Substitutions in an antibody Fv designed against an iron-molybdenum cofactor biosynthesis protein

The target, a dinitrogenase iron-molybdenum cofactor biosynthesis domain-containing protein from Methanobacteriales, had the sequence: MKIAIASQGREIESQTSDLFGRSRDFIILKMVDDKIITIESVENPFRKDKAAGNLAAQFLAGENINILITGKLGHVALRVLNNASITAYKSHRGTVKQNINLYQQGKLTKLSNLQAGFPTGK

The starting Fv had the sequence: VH: EVQLVESGGGVVQPGGSLRLSCAASGFTFSKYSMSWIRQAPGKGLEWVSGIDVHLGLTYYRDSVKGRFTISRDNSRKTLYLQMNSLRAEDTAVYYCARGELGGLMIEGLDYWGQGTTVTVSS VL: DIVMTQTPLSLPVTPGEPASISCRSNQDLRNLNGNNKLEWYLQKPGQSPRLLIYKASNRYSGVPDRFSGSGAGTDFTLRISRVEAEDVGVYYCMQSLEMPLTFGQGTKVDIK

A model of the two together, with the target as the first chain:
Amino acid sequence: MKIAIASQGREIESQTSDLFGRSRDFIILKMVDDKIITIESVENPFRKDKAAGNLAAQFLAGENINILITGKLGHVALRVLNNASITAYKSHRGTVKQNINLYQQGKLTKLSNLQAGFPTGK
Amino acid sequence: EVQLVESGGGVVQPGGSLRLSCAASGFTFSKYSMSWIRQAPGKGLEWVSGIDVHLGLTYYRDSVKGRFTISRDNSRKTLYLQMNSLRAEDTAVYYCARGELGGLMIEGLDYWGQGTTVTVSS
Amino acid sequence: DIVMTQTPLSLPVTPGEPASISCRSNQDLRNLNGNNKLEWYLQKPGQSPRLLIYKASNRYSGVPDRFSGSGAGTDFTLRISRVEAEDVGVYYCMQSLEMPLTFGQGTKVDIK
């Protein structure tokens, strides 16, 4: 199972990103038997694109991501994620590390069309 | 100068226990992931256990799971390996090693101690 | 677990001549950024291992430039362009892509 966290930087201590498409990096965890076996940071290549949210969502779908922890999502990005069977959760204000812990405790809320942030493409 | 000094090795009967220590100096200990690696007489290197600096996760090779416990004390700049239920196949030189700074998990092992010898025999 | 296989296991060398050691993994070692998560170590007789190469091809600080690493994906090579007597010892590759970390069996390099 792979989990991506939208981040303002490349470190686990980085703040989460408020806007999905404008994330500087995605911190990606690979889990096997409920244990984290890899942690990687990958730069978001689309953060400056007009369709940043859509393109970033397609990028994550291509990386076989199962779970996304993120700030505000546009409706287009959310549809791409849903079509790829990626479950999105709303990040809390704080670090990537804090949000990993909150996710593992079951304390993050799923994003839905009604809860999606405003589309920014950012 | 980076230094890692292992201690606590010795001769012990099968089923016995030992606690290994690794005293660190010359770097900011709390910022680095750490590993234990062992080498049985005349054999190759075998990674045993590691502790991640970012999430504090602990990892073990399957053959030591449930018997060995890795821990660290950042105020004392010391890494530990508690070894319980020791077996003849645990006989080895045990090294502590520092993970490379900047990784999100334990990565390349850039500094190694001199090793401490554990002998499990009747 | 990722399995690492080294060849040859024993490599007699003549000082001044080149030497090569091969390392294969049973899985692609490239991470999401395209970096090959493979390291090379040297353990000289009676000493602790030391890091030579990280990310398949980067020399660690203080490592002589006669050592080079190459390869990608599943196939990797350590080269010594001109072997010196001090290069004797056992060379190990290790994957650092995912837990648990795993080593190859080692290649013993000796003078003929």

Binder residues are marked HC (heavy chain) or LC (light chain), unmarked residues belong to the target, and numbering is sequential along each chain. All structures and binding outcomes were computer predictions, not measurements.

The site centered on the target's strand residues Lys35 to Val42, together with Ile12 in a loop and Lys97 in a helix. CDR-H2 lay against Ile12 and the start of this stretch, CDR-H3 and CDR-L3 covered its middle, and CDR-L1 met its far end.

Applying HC H54Q with LC K37L/Y60F lowered predicted binding sharply. HC His54 in CDR-H2 had rested against Ile12 and hydrogen-bonded to Lys97 through its backbone, while neither LC residue had touched the target consistently. The variant could not be placed reliably, so its contacts offered no explanation.

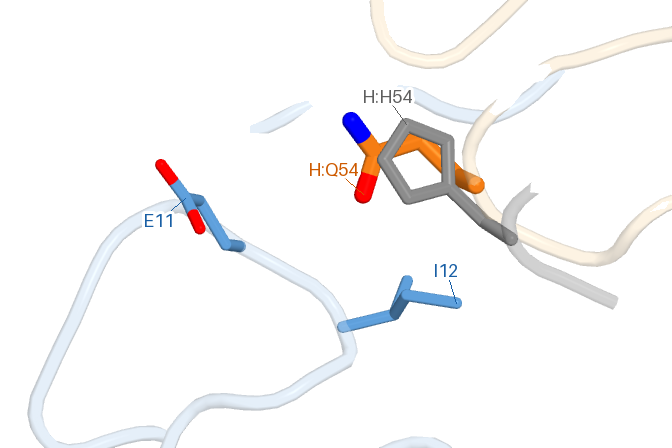
HC H54Q near Glu11 and Ile12, with the old side chain in gray, the new one in orange and target residues in blue. Each close-up shows one of several predicted models, with close polar atoms joined by dashes; the discussion ignores those that don't recur across predictions.

With HC H54Q/G103S and LC Y60F, predicted binding stayed about level, and the starting design was retained. HC Gln54 only grazed Lys97, and the other two positions remained out of contact. Since H54Q and Y60F were tolerated here, LC K37L was the likeliest cause of the previous loss, perhaps by disturbing CDR-L1.

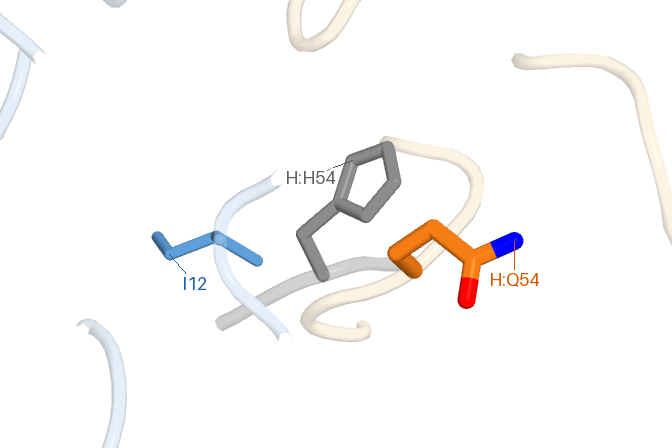
HC H54Q beside Ile12.

For HC H54E/L104Y with LC M99Q, modelled affinity fell steeply and no dependable complex emerged. HC Leu104 in CDR-H3 had lain across Ile39, Glu40 and Ser41, and LC Met99 in CDR-L3 had met Ile37 through nonpolar contact and a backbone hydrogen bond. Both replacements were more polar, and HC Glu54 added negative charge near Glu11, any of which could have been costly.

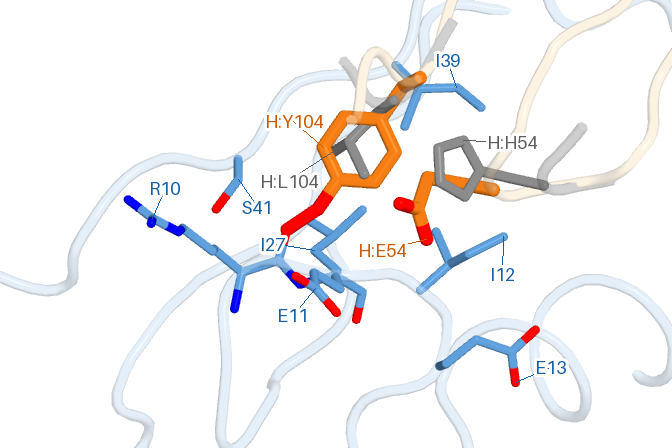
HC L104Y and H54E with Arg10 to Glu13, Ile39 and Ser41.

The prediction for HC L55V/L104E with LC N31Y was greatly reduced binding, with no settled placement. HC Leu55 in CDR-H2 had nestled among Ile12, Ile39 and Ile100, which a shorter valine might not reach. HC Glu104 would bring a carboxylate toward Glu40, and LC Tyr31 put a bulky ring where asparagine had touched that same glutamate.

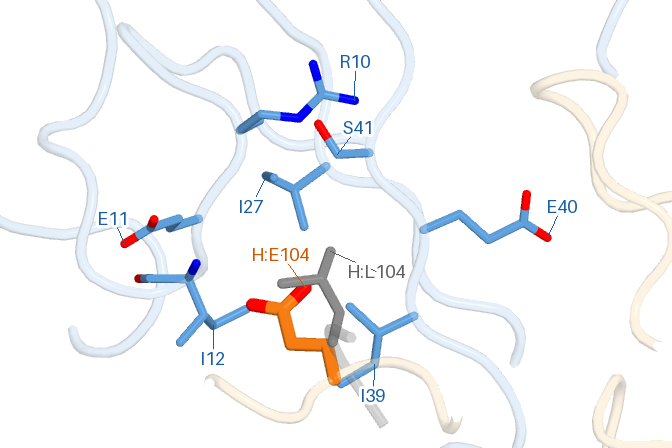
HC L104E overlaid on the earlier pose, near Ile12, Ile39, Glu40 and Ser41.

When HC H54T/L57I/L104V was applied, computed binding dropped a long way and the pose became uncertain. These positions had contacted Ile12, Ile36 and the Ile39 to Ser41 segment, respectively. Positions 57 and 104 stayed aliphatic, but all three new residues branched at the beta carbon, suggesting that shape mattered as well as hydrophobicity.

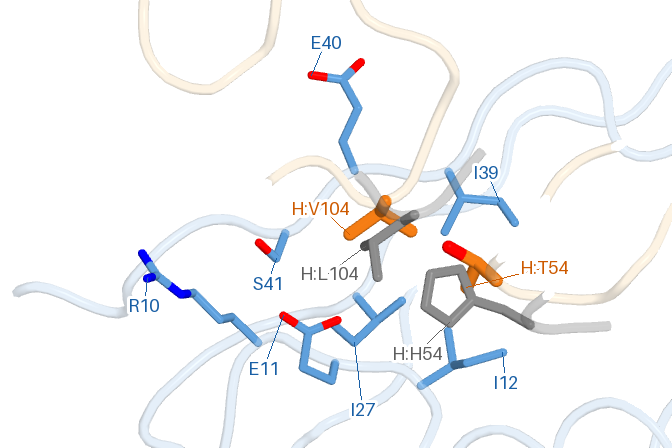
HC L104V and H54T with Glu11, Ile12 and Ile39 to Ser41.

With HC L55P and LC N33S/E98Y, expected binding went down markedly. LC Glu98 had formed a salt bridge with Lys30 that tyrosine could not reproduce, and LC Asn33 had hydrogen-bonded to the Ser41 backbone. Proline could also have distorted CDR-H2. No trustworthy structure was available to separate these possibilities.

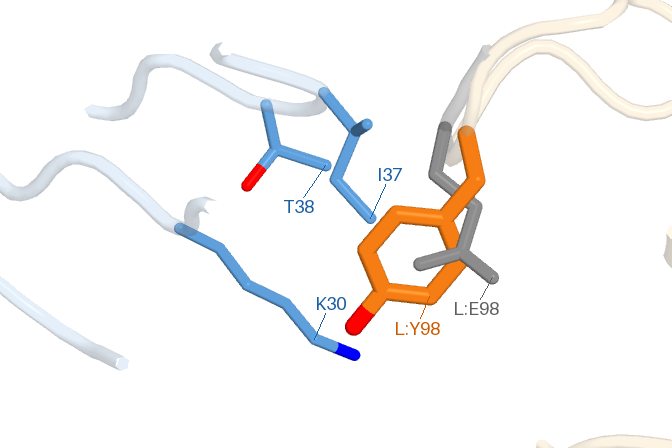
LC E98Y overlaid on the earlier pose, beside Lys30, Ile37 and Thr38.

For HC L55K/L104F with LC M99V, predicted affinity fell far below that of the best design so far, and the binding mode was unresolved. HC Lys55 introduced a charge where leucine had sat among isoleucines. The other substitutions stayed nonpolar but offered a rigid ring to Ile39 and a shorter side chain to Ile37, possibly spoiling the fit.

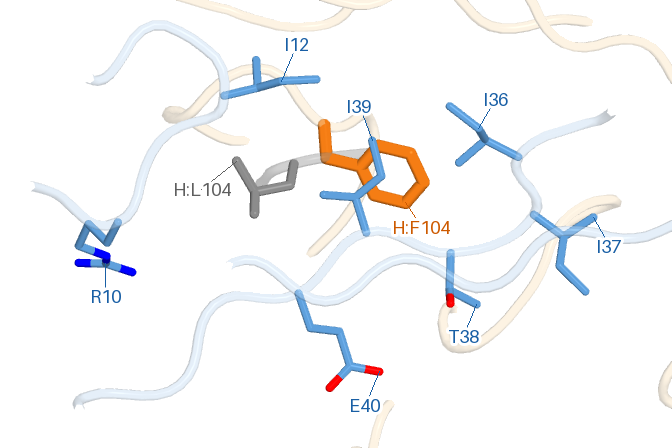
HC L104F with Ile12 and Ile36 to Glu40.

The computed verdict on HC L55I/L104V/M105E was much weaker binding, without a reliable pose. HC Met105 in CDR-H3 had lain over Thr38 and Ile39, where a glutamate would probably lose water without gaining a charged partner. Both leucines that touched Ile39 were reshaped at the same time.

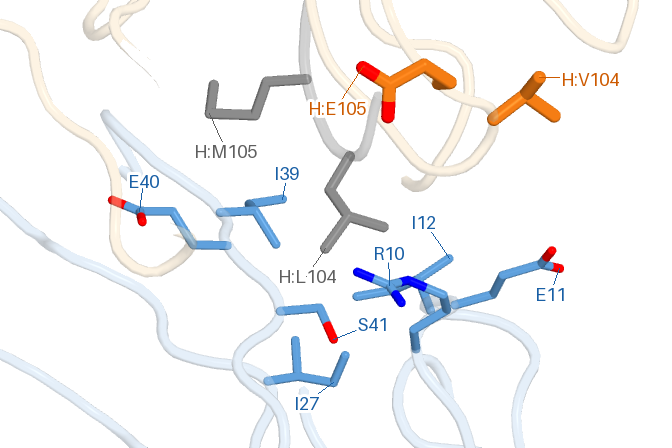
HC L104V and M105E overlaid on the earlier pose, near Ile12 and Ile39 to Ser41.

Introducing HC L55D/L57W/M105W cut predicted binding severely and left the complex ill defined. Aspartate was a poor chemical match for the isoleucines around HC position 55. The tryptophans may have been too large for the spaces that leucine and methionine had filled against Ile36, Thr38 and Ile39.

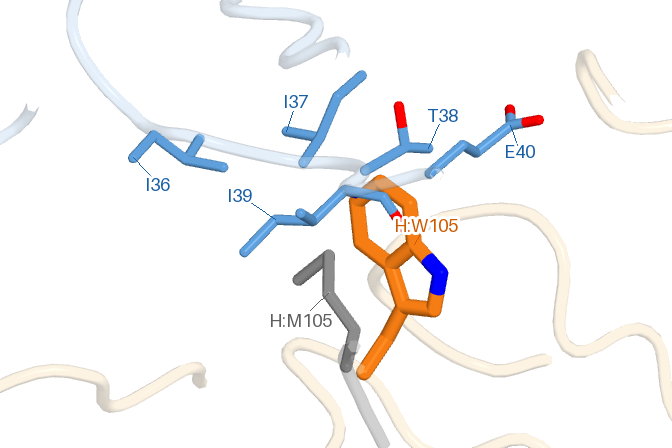
HC M105W overlaid on the earlier pose, along Ile36 to Glu40.

With HC H54Q/G103A and LC R30K, predicted binding went up, and this variant became the best design so far. HC Gln54 rested on Ile12 without the earlier backbone bond to Lys97, while HC Ala103 and LC Lys30 made no persistent target contact. These contacts did not explain the gain. Alanine may have steadied CDR-H3 just ahead of HC Leu104, but no variant isolated that effect.

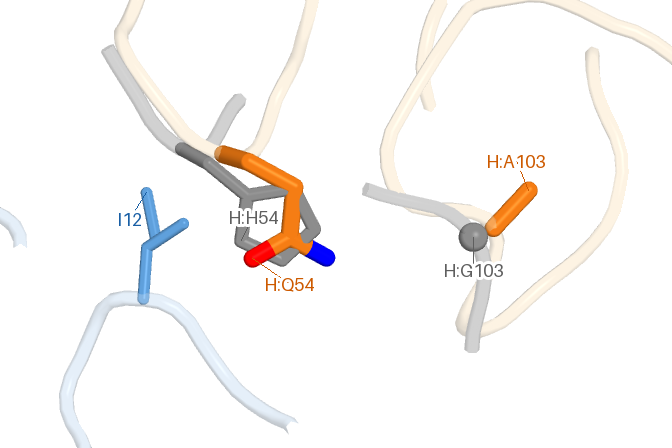
HC H54Q and G103A with Ile12.

For LC L32F/N33S/L97V, modelled affinity fell heavily relative to the new best, and no credible pose remained. LC Leu32 in CDR-L1 had fitted against Ile28, Glu40 and Val42, a niche that phenylalanine may have overfilled. Serine might not span the distance from LC position 33 to the Ser41 backbone. LC Leu97 had bonded to Thr38 through its backbone, which valine could have shifted.

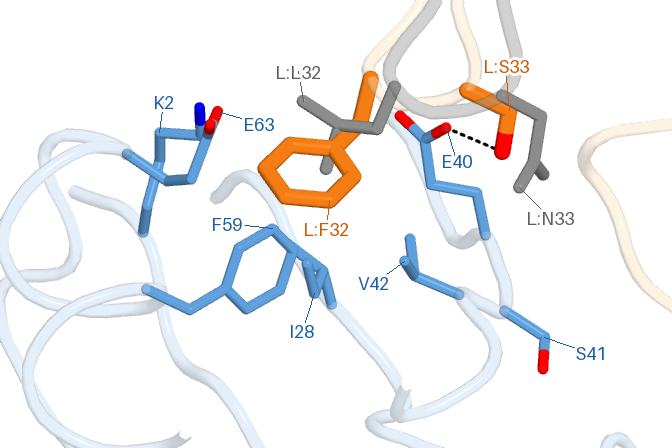
LC L32F and N33S with Ile28, Glu40 to Val42 and Glu63.

The prediction for HC L57Y with LC N31K/N33G was a large loss of binding, with the Fv's position uncertain. Glycine removed the side chain that had bonded to the Ser41 backbone, and tyrosine placed a larger residue against Ile36. LC Lys31 might have paired with Glu40, but any such benefit did not rescue the combination.

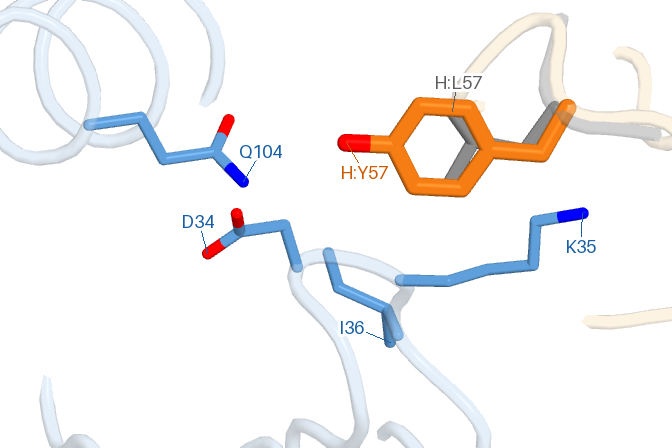
HC L57Y near Asp34, Lys35, Ile36 and Gln104.

Applying HC D52N/L101K with LC Y60F raised predicted binding, and all three substitutions were carried forward. None of the original residues had held a regular target contact. HC Asn52 in CDR-H2 now brushed Ile39, and HC Met105 gained contact with Ile36, while HC Lys101 and LC Phe60 stayed clear. Removing a charge near Ile39 may have helped, although the credit could not be assigned.

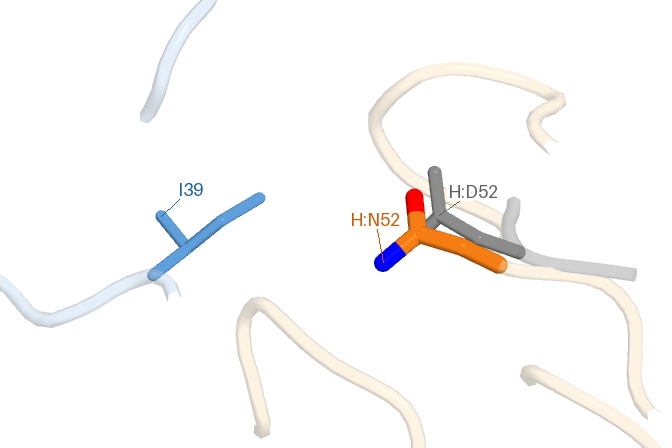
HC D52N beside Ile39.

With HC Q54H/K101L/G108N, computed binding stayed about the same, and the variant was not adopted. HC His54 lay against Ile12 as glutamine had, and positions 101 and 108 in CDR-H3 remained out of contact. HC Leu55 lost its contact with Ile39, and HC Met105 lost those with Ile36 and Ile37, at no evident cost. Reverting positions 54 and 101 together suggested that neither HC Gln54 nor HC Lys101 was essential, unless G108N compensated.

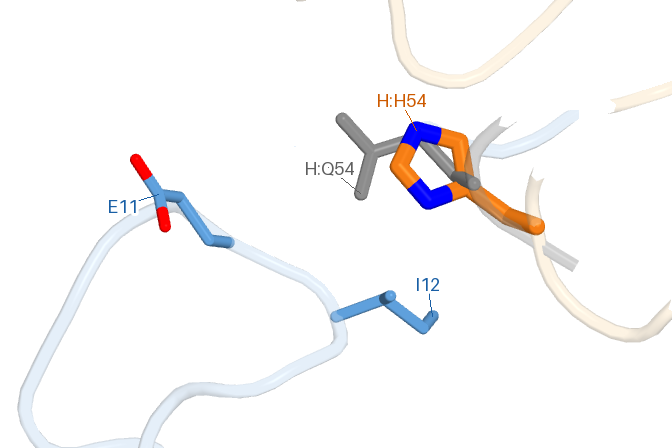
HC Q54H near Glu11 and Ile12.

For HC Q54G/Y59K/L104Y, predicted affinity fell sharply and the model found no convincing placement. HC Tyr59 in CDR-H2 had lain against Lys35 and Ile36 and hydrogen-bonded to the Ile36 backbone. Lysine removed that ring and brought like charge toward Lys35. Glycine also gave up the side chain touching Ile12, and tyrosine again replaced the leucine over Ile39.

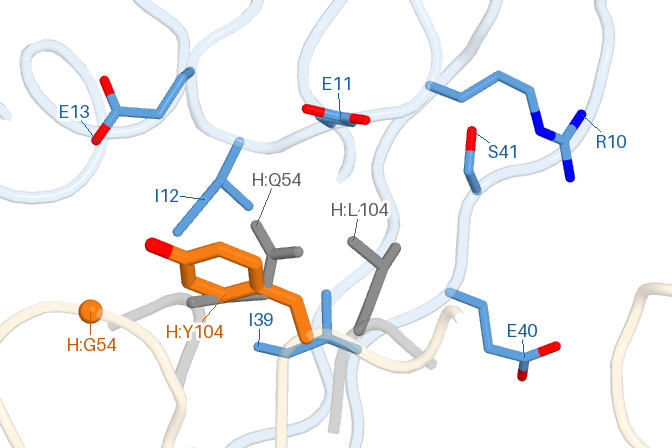
HC L104Y and Q54G overlaid on the earlier pose, near Arg10 to Glu13 and Ile39 to Ser41.

The best design overall carried HC D52N/H54Q/L101K/G103A and LC R30K/Y60F. It was predicted to bind far better than the start, with moderate confidence in its interface.

Its sequence was: VH: EVQLVESGGGVVQPGGSLRLSCAASGFTFSKYSMSWIRQAPGKGLEWVSGINVQLGLTYYRDSVKGRFTISRDNSRKTLYLQMNSLRAEDTAVYYCARGEKGALMIEGLDYWGQGTTVTVSS VL: DIVMTQTPLSLPVTPGEPASISCRSNQDLKNLNGNNKLEWYLQKPGQSPRLLIYKASNRFSGVPDRFSGSGAGTDFTLRISRVEAEDVGVYYCMQSLEMPLTFGQGTKVDIK

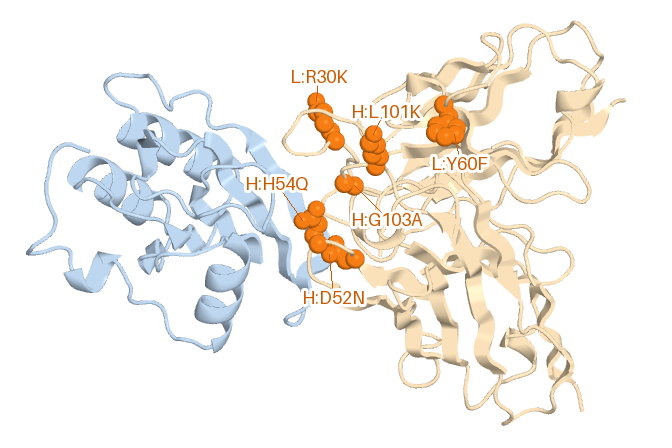
The final complex, with the target in pale blue, the binder in pale orange and side chains differing from the start as orange spheres.

Overall, the predictions favored a binder that followed the Lys35 to Val42 stretch with medium-sized nonpolar side chains. These were HC Leu55 against Ile12 and Ile39, HC Leu57 against Ile36, HC Leu104 and Met105 over the middle, LC Met99 against Ile37, and LC Leu32 against Ile28 and Val42. They also favored hydrogen bonds to the target backbone from HC Tyr59 and LC Asn33, an amide at LC Asn31 for Glu40, and an acid at LC Glu98 for Lys30. The backbones of HC Thr58, LC Leu32 and LC Met99 supplied further bonds, and HC position 54 accepted histidine or glutamine.

The predictions argued against charges, large rings or beta-branched replacements at the nonpolar contacts, against shortening LC Asn33, and probably against LC K37L. Because substitutions always came in groups, these cautions applied to combinations more firmly than to single residues. The predicted gains came from leaving the central contact residues intact and changing those around them.